# Substitutions in a minibinder against a GP-PDE domain-containing protein

The target was a GP-PDE domain-containing protein.

Target sequence: MSALAVAHRGDPRGAVENTLAAIRLAGAAGAGAIEVDLRRTTDGVIVLHHDDDLSRLRGRPERIADLTLPELHALAPEVPTLAEALETADRPLLLDTGDPALAVAALAEIGATDAMFCGSAEAMAAVRARDDRITLFLSWYGAEPPAEPVLTAVRPQYYNPEHRFLSSEEVRVWHTRGIKVSCWTVDDAARREELISWGVDAIISNDVEGVVKSCA

Starting minibinder: GEEKERRENLEIKIDVLNVAIRIGEEKGYKDKEELVKYGMEFKNLFKAFTEEEIEKELRRLVDEFLA

All structures and outcomes described here were predicted by computation, and none was tested experimentally.

## Helix 1 and positions outside the contact surface

Under E8K, predicted binding to the target was worse. In the starting design, Glu8 on binder helix 1 formed a salt bridge with Arg40, on a strand of the target. The lysine mutant could not be placed on the target with confidence, so its contacts were unknown. The charge reversal probably replaced an attraction with a repulsion, and Glu8 was retained.

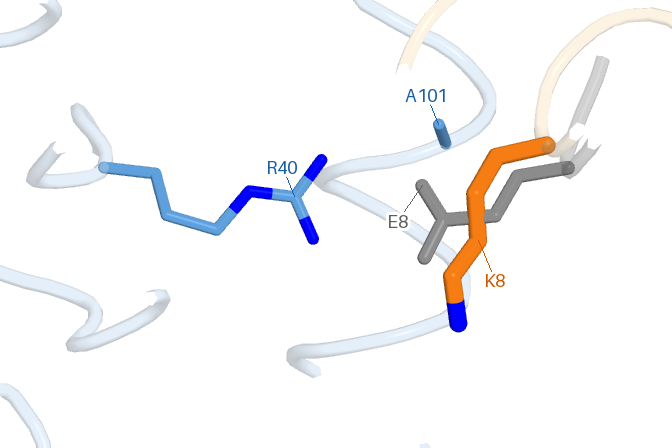
E8K is shown with target Arg40 and Ala101, with the old side chain in gray, the new one in orange and target residues in blue. The close-ups each come from a single predicted structure, whose polar contacts are dashed; the text follows the consensus of the predictions, so the two can differ.

Against the target, D31T made for a better predicted binder. Position 31 lay in a binder loop, where neither aspartate nor threonine touched the target consistently. The substitution removed a negative charge, but the contacts did not explain the gain. This mutant became the running best.

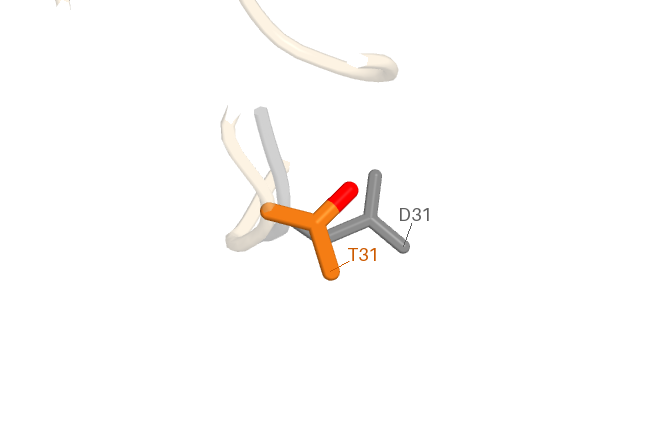
D31T is shown, with no target residue near enough to be drawn.

Swapped into the running best, E57T boosted modelled binding. This position on binder helix 3 had no lasting contact with the target as either glutamate or threonine, so any benefit of the smaller, neutral side chain was presumably indirect. Thr57 was carried forward alongside Thr31.

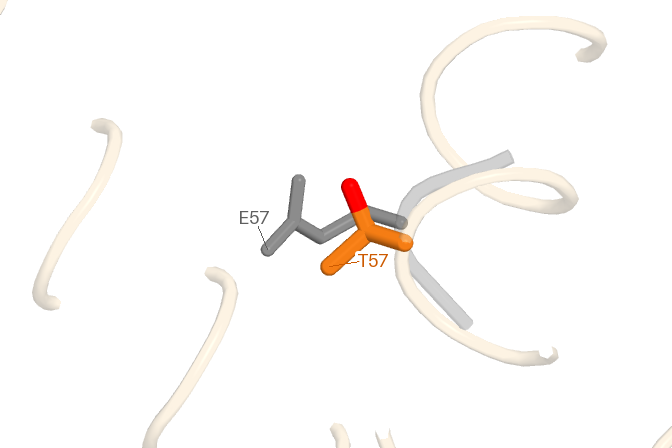
The E57T site is shown, too far from the target for any of its residues to appear.

The I23A mutant was predicted to bind the target better. Ile23 on binder helix 1 had rested against target Thr152, whereas alanine only grazed it. The bulky, branched side chain may have fitted poorly beside this partly polar residue, or alanine's strong helix preference may have helped. The substitution joined the running best.

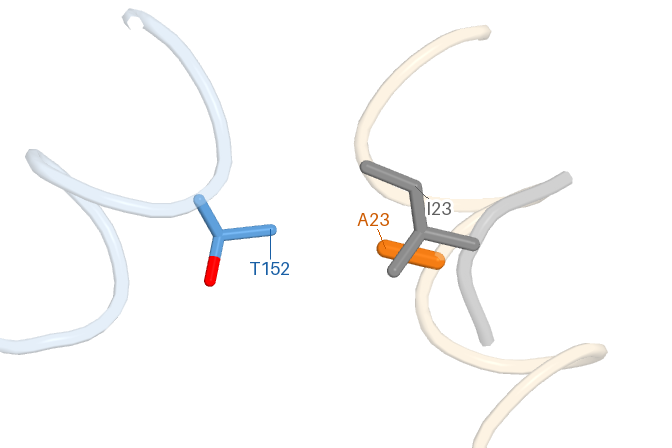
I23A is shown beside target Thr152.

## Contacts with the target helix spanning Ala121 to Arg130

Compared with the running best, D15Y was far weaker in computed binding. Asp15 on binder helix 1 had formed a salt bridge with target Arg130, and no reliable arrangement of the complex emerged with tyrosine. Loss of the negative charge, the bulk of the aromatic ring, or both could have been responsible. Asp15 was kept.

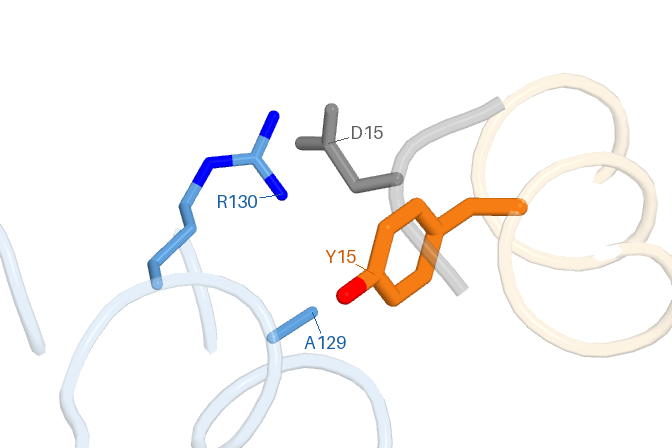
D15Y is shown with target Ala129 and Arg130.

In the L45V mutant, predicted recognition of the target was far poorer than in the running best. Leu45 on binder helix 2 had packed against target Ala121 and Ala125, while valine contacted target Val150 instead. Alanines leave a shallow nonpolar surface on a helix, which leucine apparently had the length and shape to cover. Valine is shorter and less suited to helices, and it was not adopted.

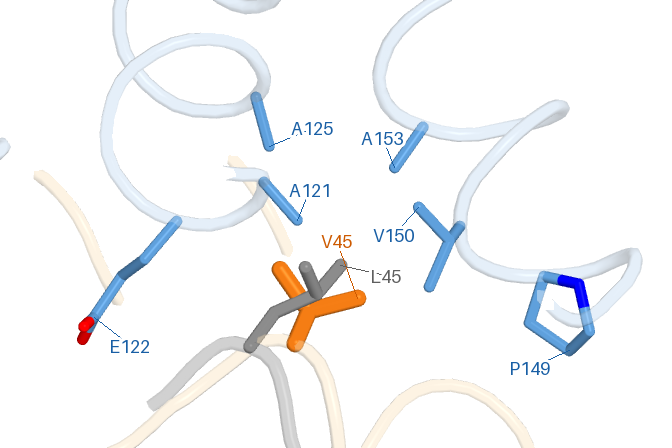
L45V is shown among target Ala121, Glu122, Ala125, Pro149, Val150 and Ala153.

## The amino terminus and the interface periphery

Under G1D, modelled binding was essentially unaffected. The binder's first residue, in a loop, made only glancing contact with target Thr42 as either glycine or aspartate. The added carboxylate gained no evident partner, and Gly1 remained.

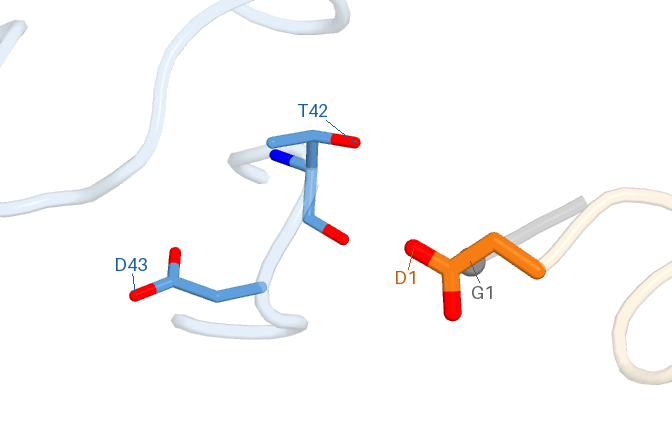
G1D is shown near target Thr42 and Asp43.

E11G made for a binder of about the same predicted strength. Glu11 on binder helix 1 had formed a salt bridge with target Arg130, which glycine scarcely reached. That bridge appeared dispensable, perhaps because binder Asp15 could pair with the same arginine. The running best kept Glu11.

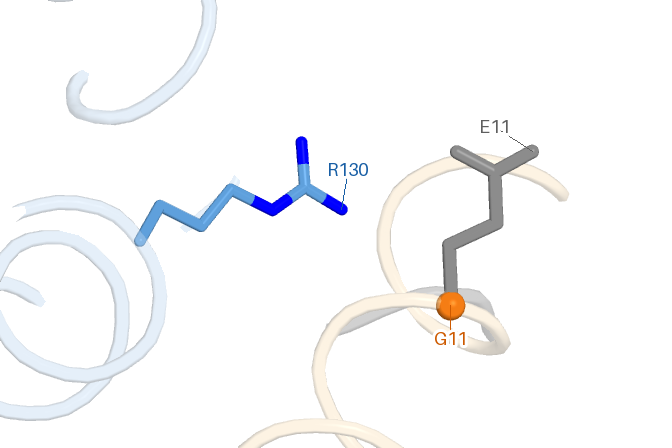
E11G is shown with target Arg130.

Introduced into the running best, Y38T severely impaired predicted binding. Tyr38 on binder helix 2 had only brushed target Thr152, and threonine made no persistent contact. So small a change in contact did not account for so large a loss. The aromatic ring may have supported the packing of the binder's own helices, and it was retained.

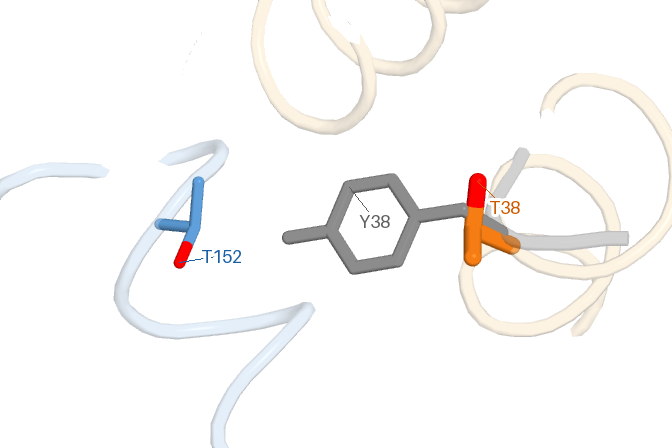
Y38T is shown beside target Thr152.

The K13M mutant bound the target better in the predictions. Neither lysine nor methionine at this position on binder helix 1 engaged the target steadily, leaving the gain unexplained by contacts. An uncharged, hydrophobic side chain might have settled better against the rest of the binder. Met13 was carried forward with Ala23, Thr31 and Thr57.

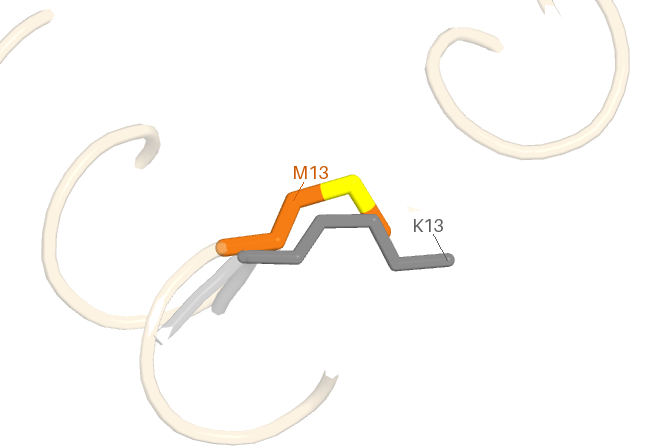
K13M is shown, with no target residue within drawing range.

## The target-facing side of helix 2

Relative to the running best, L45Y gave far weaker predicted binding. Binder Leu45 had covered target Ala121 and Ala125, whereas the tyrosine mutant could not be positioned reliably. Its large ring and polar hydroxyl probably did not fit that surface. Together with L45V, this suggested a need for leucine's particular size and shape, and Leu45 stayed.

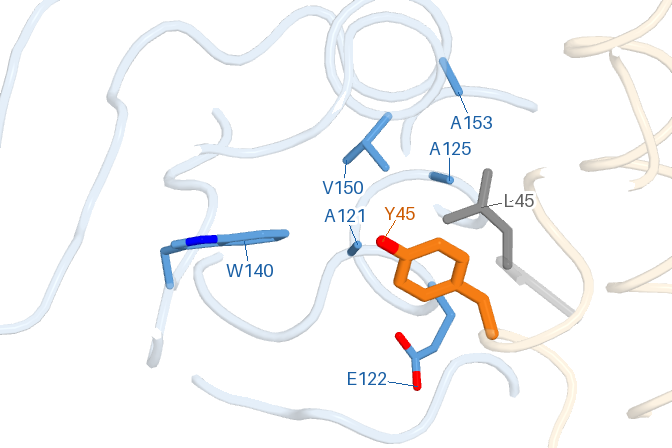
L45Y is shown among target Ala121, Glu122, Ala125, Trp140, Val150 and Ala153.

In the E41K mutant, computed recognition of the target was about equal to that of the running best. At this position on binder helix 2, glutamate and lysine both lay in marginal contact with target Pro149. Proline offers no charged partner, which may explain why the reversal mattered little. The substitution was not carried forward.

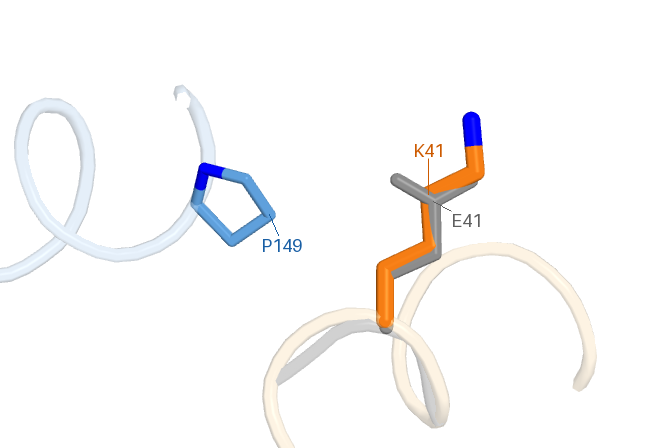
E41K is shown next to target Pro149.

## The middle of helix 1 and the loop after helix 2

Under D15Q, predicted binding was worse. Glutamine hydrogen-bonded to target Arg130 and lay against it, but the salt bridge made by binder Asp15 was gone. Since both neutral replacements were unfavorable, the negative charge seemed important, with a hydrogen bond only a partial substitute. Asp15 was again kept.

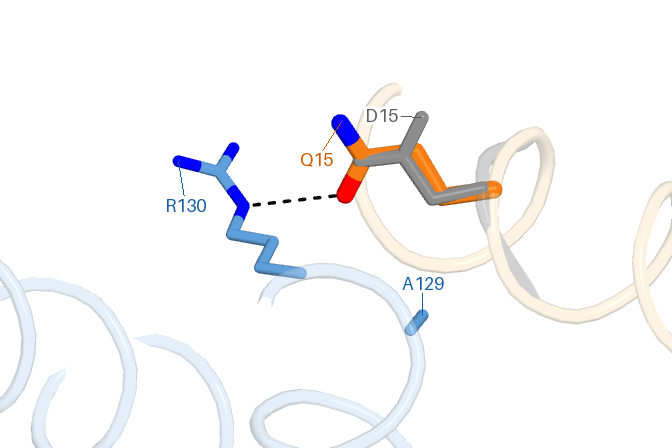
D15Q is shown alongside target Ala129 and Arg130.

Against the target, I14E made for an essentially unchanged binder in the model. Neither side chain at this site on binder helix 1 held a contact with the target. Tolerance of both a hydrophobic and a charged residue suggested a solvent-exposed position. Ile14 remained in place.

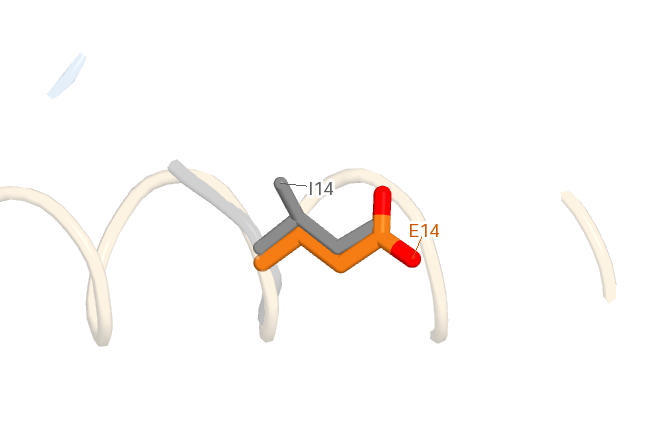
I14E is shown without target residues, as none lay close enough.

Swapped into the running best, K47N did not appreciably alter predicted binding. Lys47, in a binder loop, had lain against target Glu122 and formed a salt bridge with it. Asparagine preserved the packing and made a hydrogen bond instead, so a neutral polar partner appeared sufficient for this glutamate. Lys47 was retained.

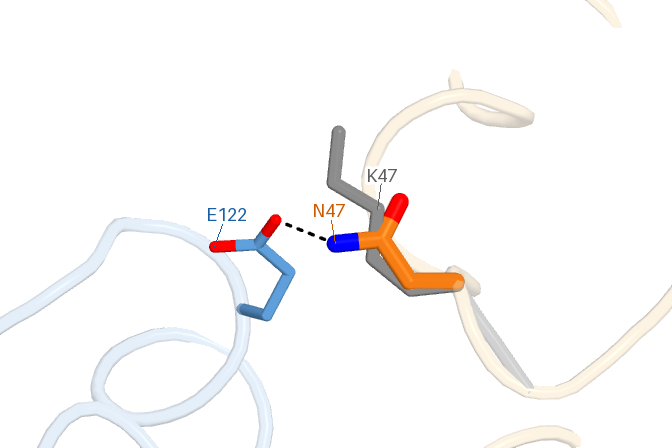
K47N is shown with target Glu122.

The V16L mutant was predicted to bind the target worse. Val16 on binder helix 1 had packed against target Ala125. Leucine reached both Ala125 and Ala129, but binder Val19 lost its own contact with Ala129. The longer side chain probably displaced its neighbor one helical turn away, and the substitution was set aside.

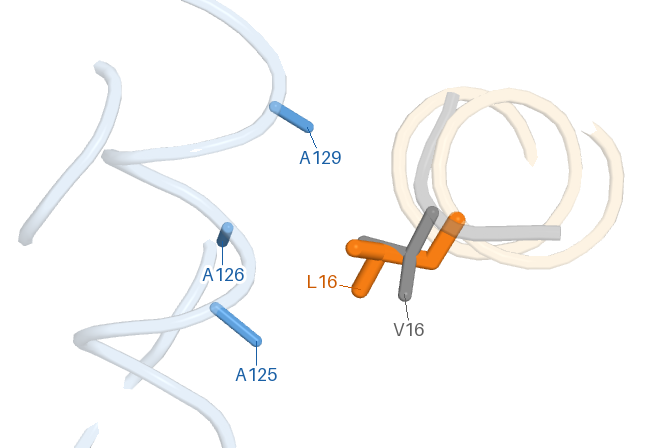
V16L is shown with target Ala125, Ala126 and Ala129.

## The interface as a whole

The best design overall carried K13M, I23A, D31T and E57T. Its predicted binding was far better than that of the starting design, and its interface was modelled with confidence.

Final sequence: GEEKERRENLEIMIDVLNVAIRAGEEKGYKTKEELVKYGMEFKNLFKAFTEEEIEKTLRRLVDEFLA

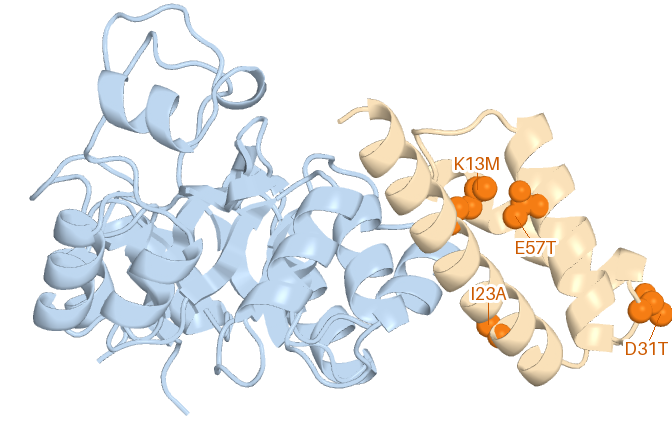
The whole final complex is shown with the target in pale blue, the binder in pale orange and the side chains that differ from the start as orange spheres.

The predictions favored a binder with acidic residues facing the target's arginines, with Glu8 paired to Arg40 and Asp15 to Arg130. Charge mattered less at binder positions 11 and 41, and either lysine or asparagine at position 47 served target Glu122.

They also favored closely fitted hydrophobic side chains on the target's alanine-rich helical surface. Binder Leu45 covered target Ala121 and Ala125, while Val16 and Val19 met target Ala125 and Ala129, respectively. Binder Ile12 lay against target Pro100, Ala101, Val104 and Ala126, and binder Phe42 against target Pro149, Thr152 and Ala153, although positions 12, 19 and 42 were never varied. Near target Thr152, the preferred binder residues were a small alanine at 23 and an aromatic tyrosine at 38. Outside the contact surface, uncharged Met13, Thr31 and Thr57 were preferred.

By these predictions, the changes to avoid in the binder were reversing the charge at position 8, neutralizing position 15, lengthening Val16, trading Tyr38 for threonine, and replacing Leu45 with a shorter or bulkier side chain.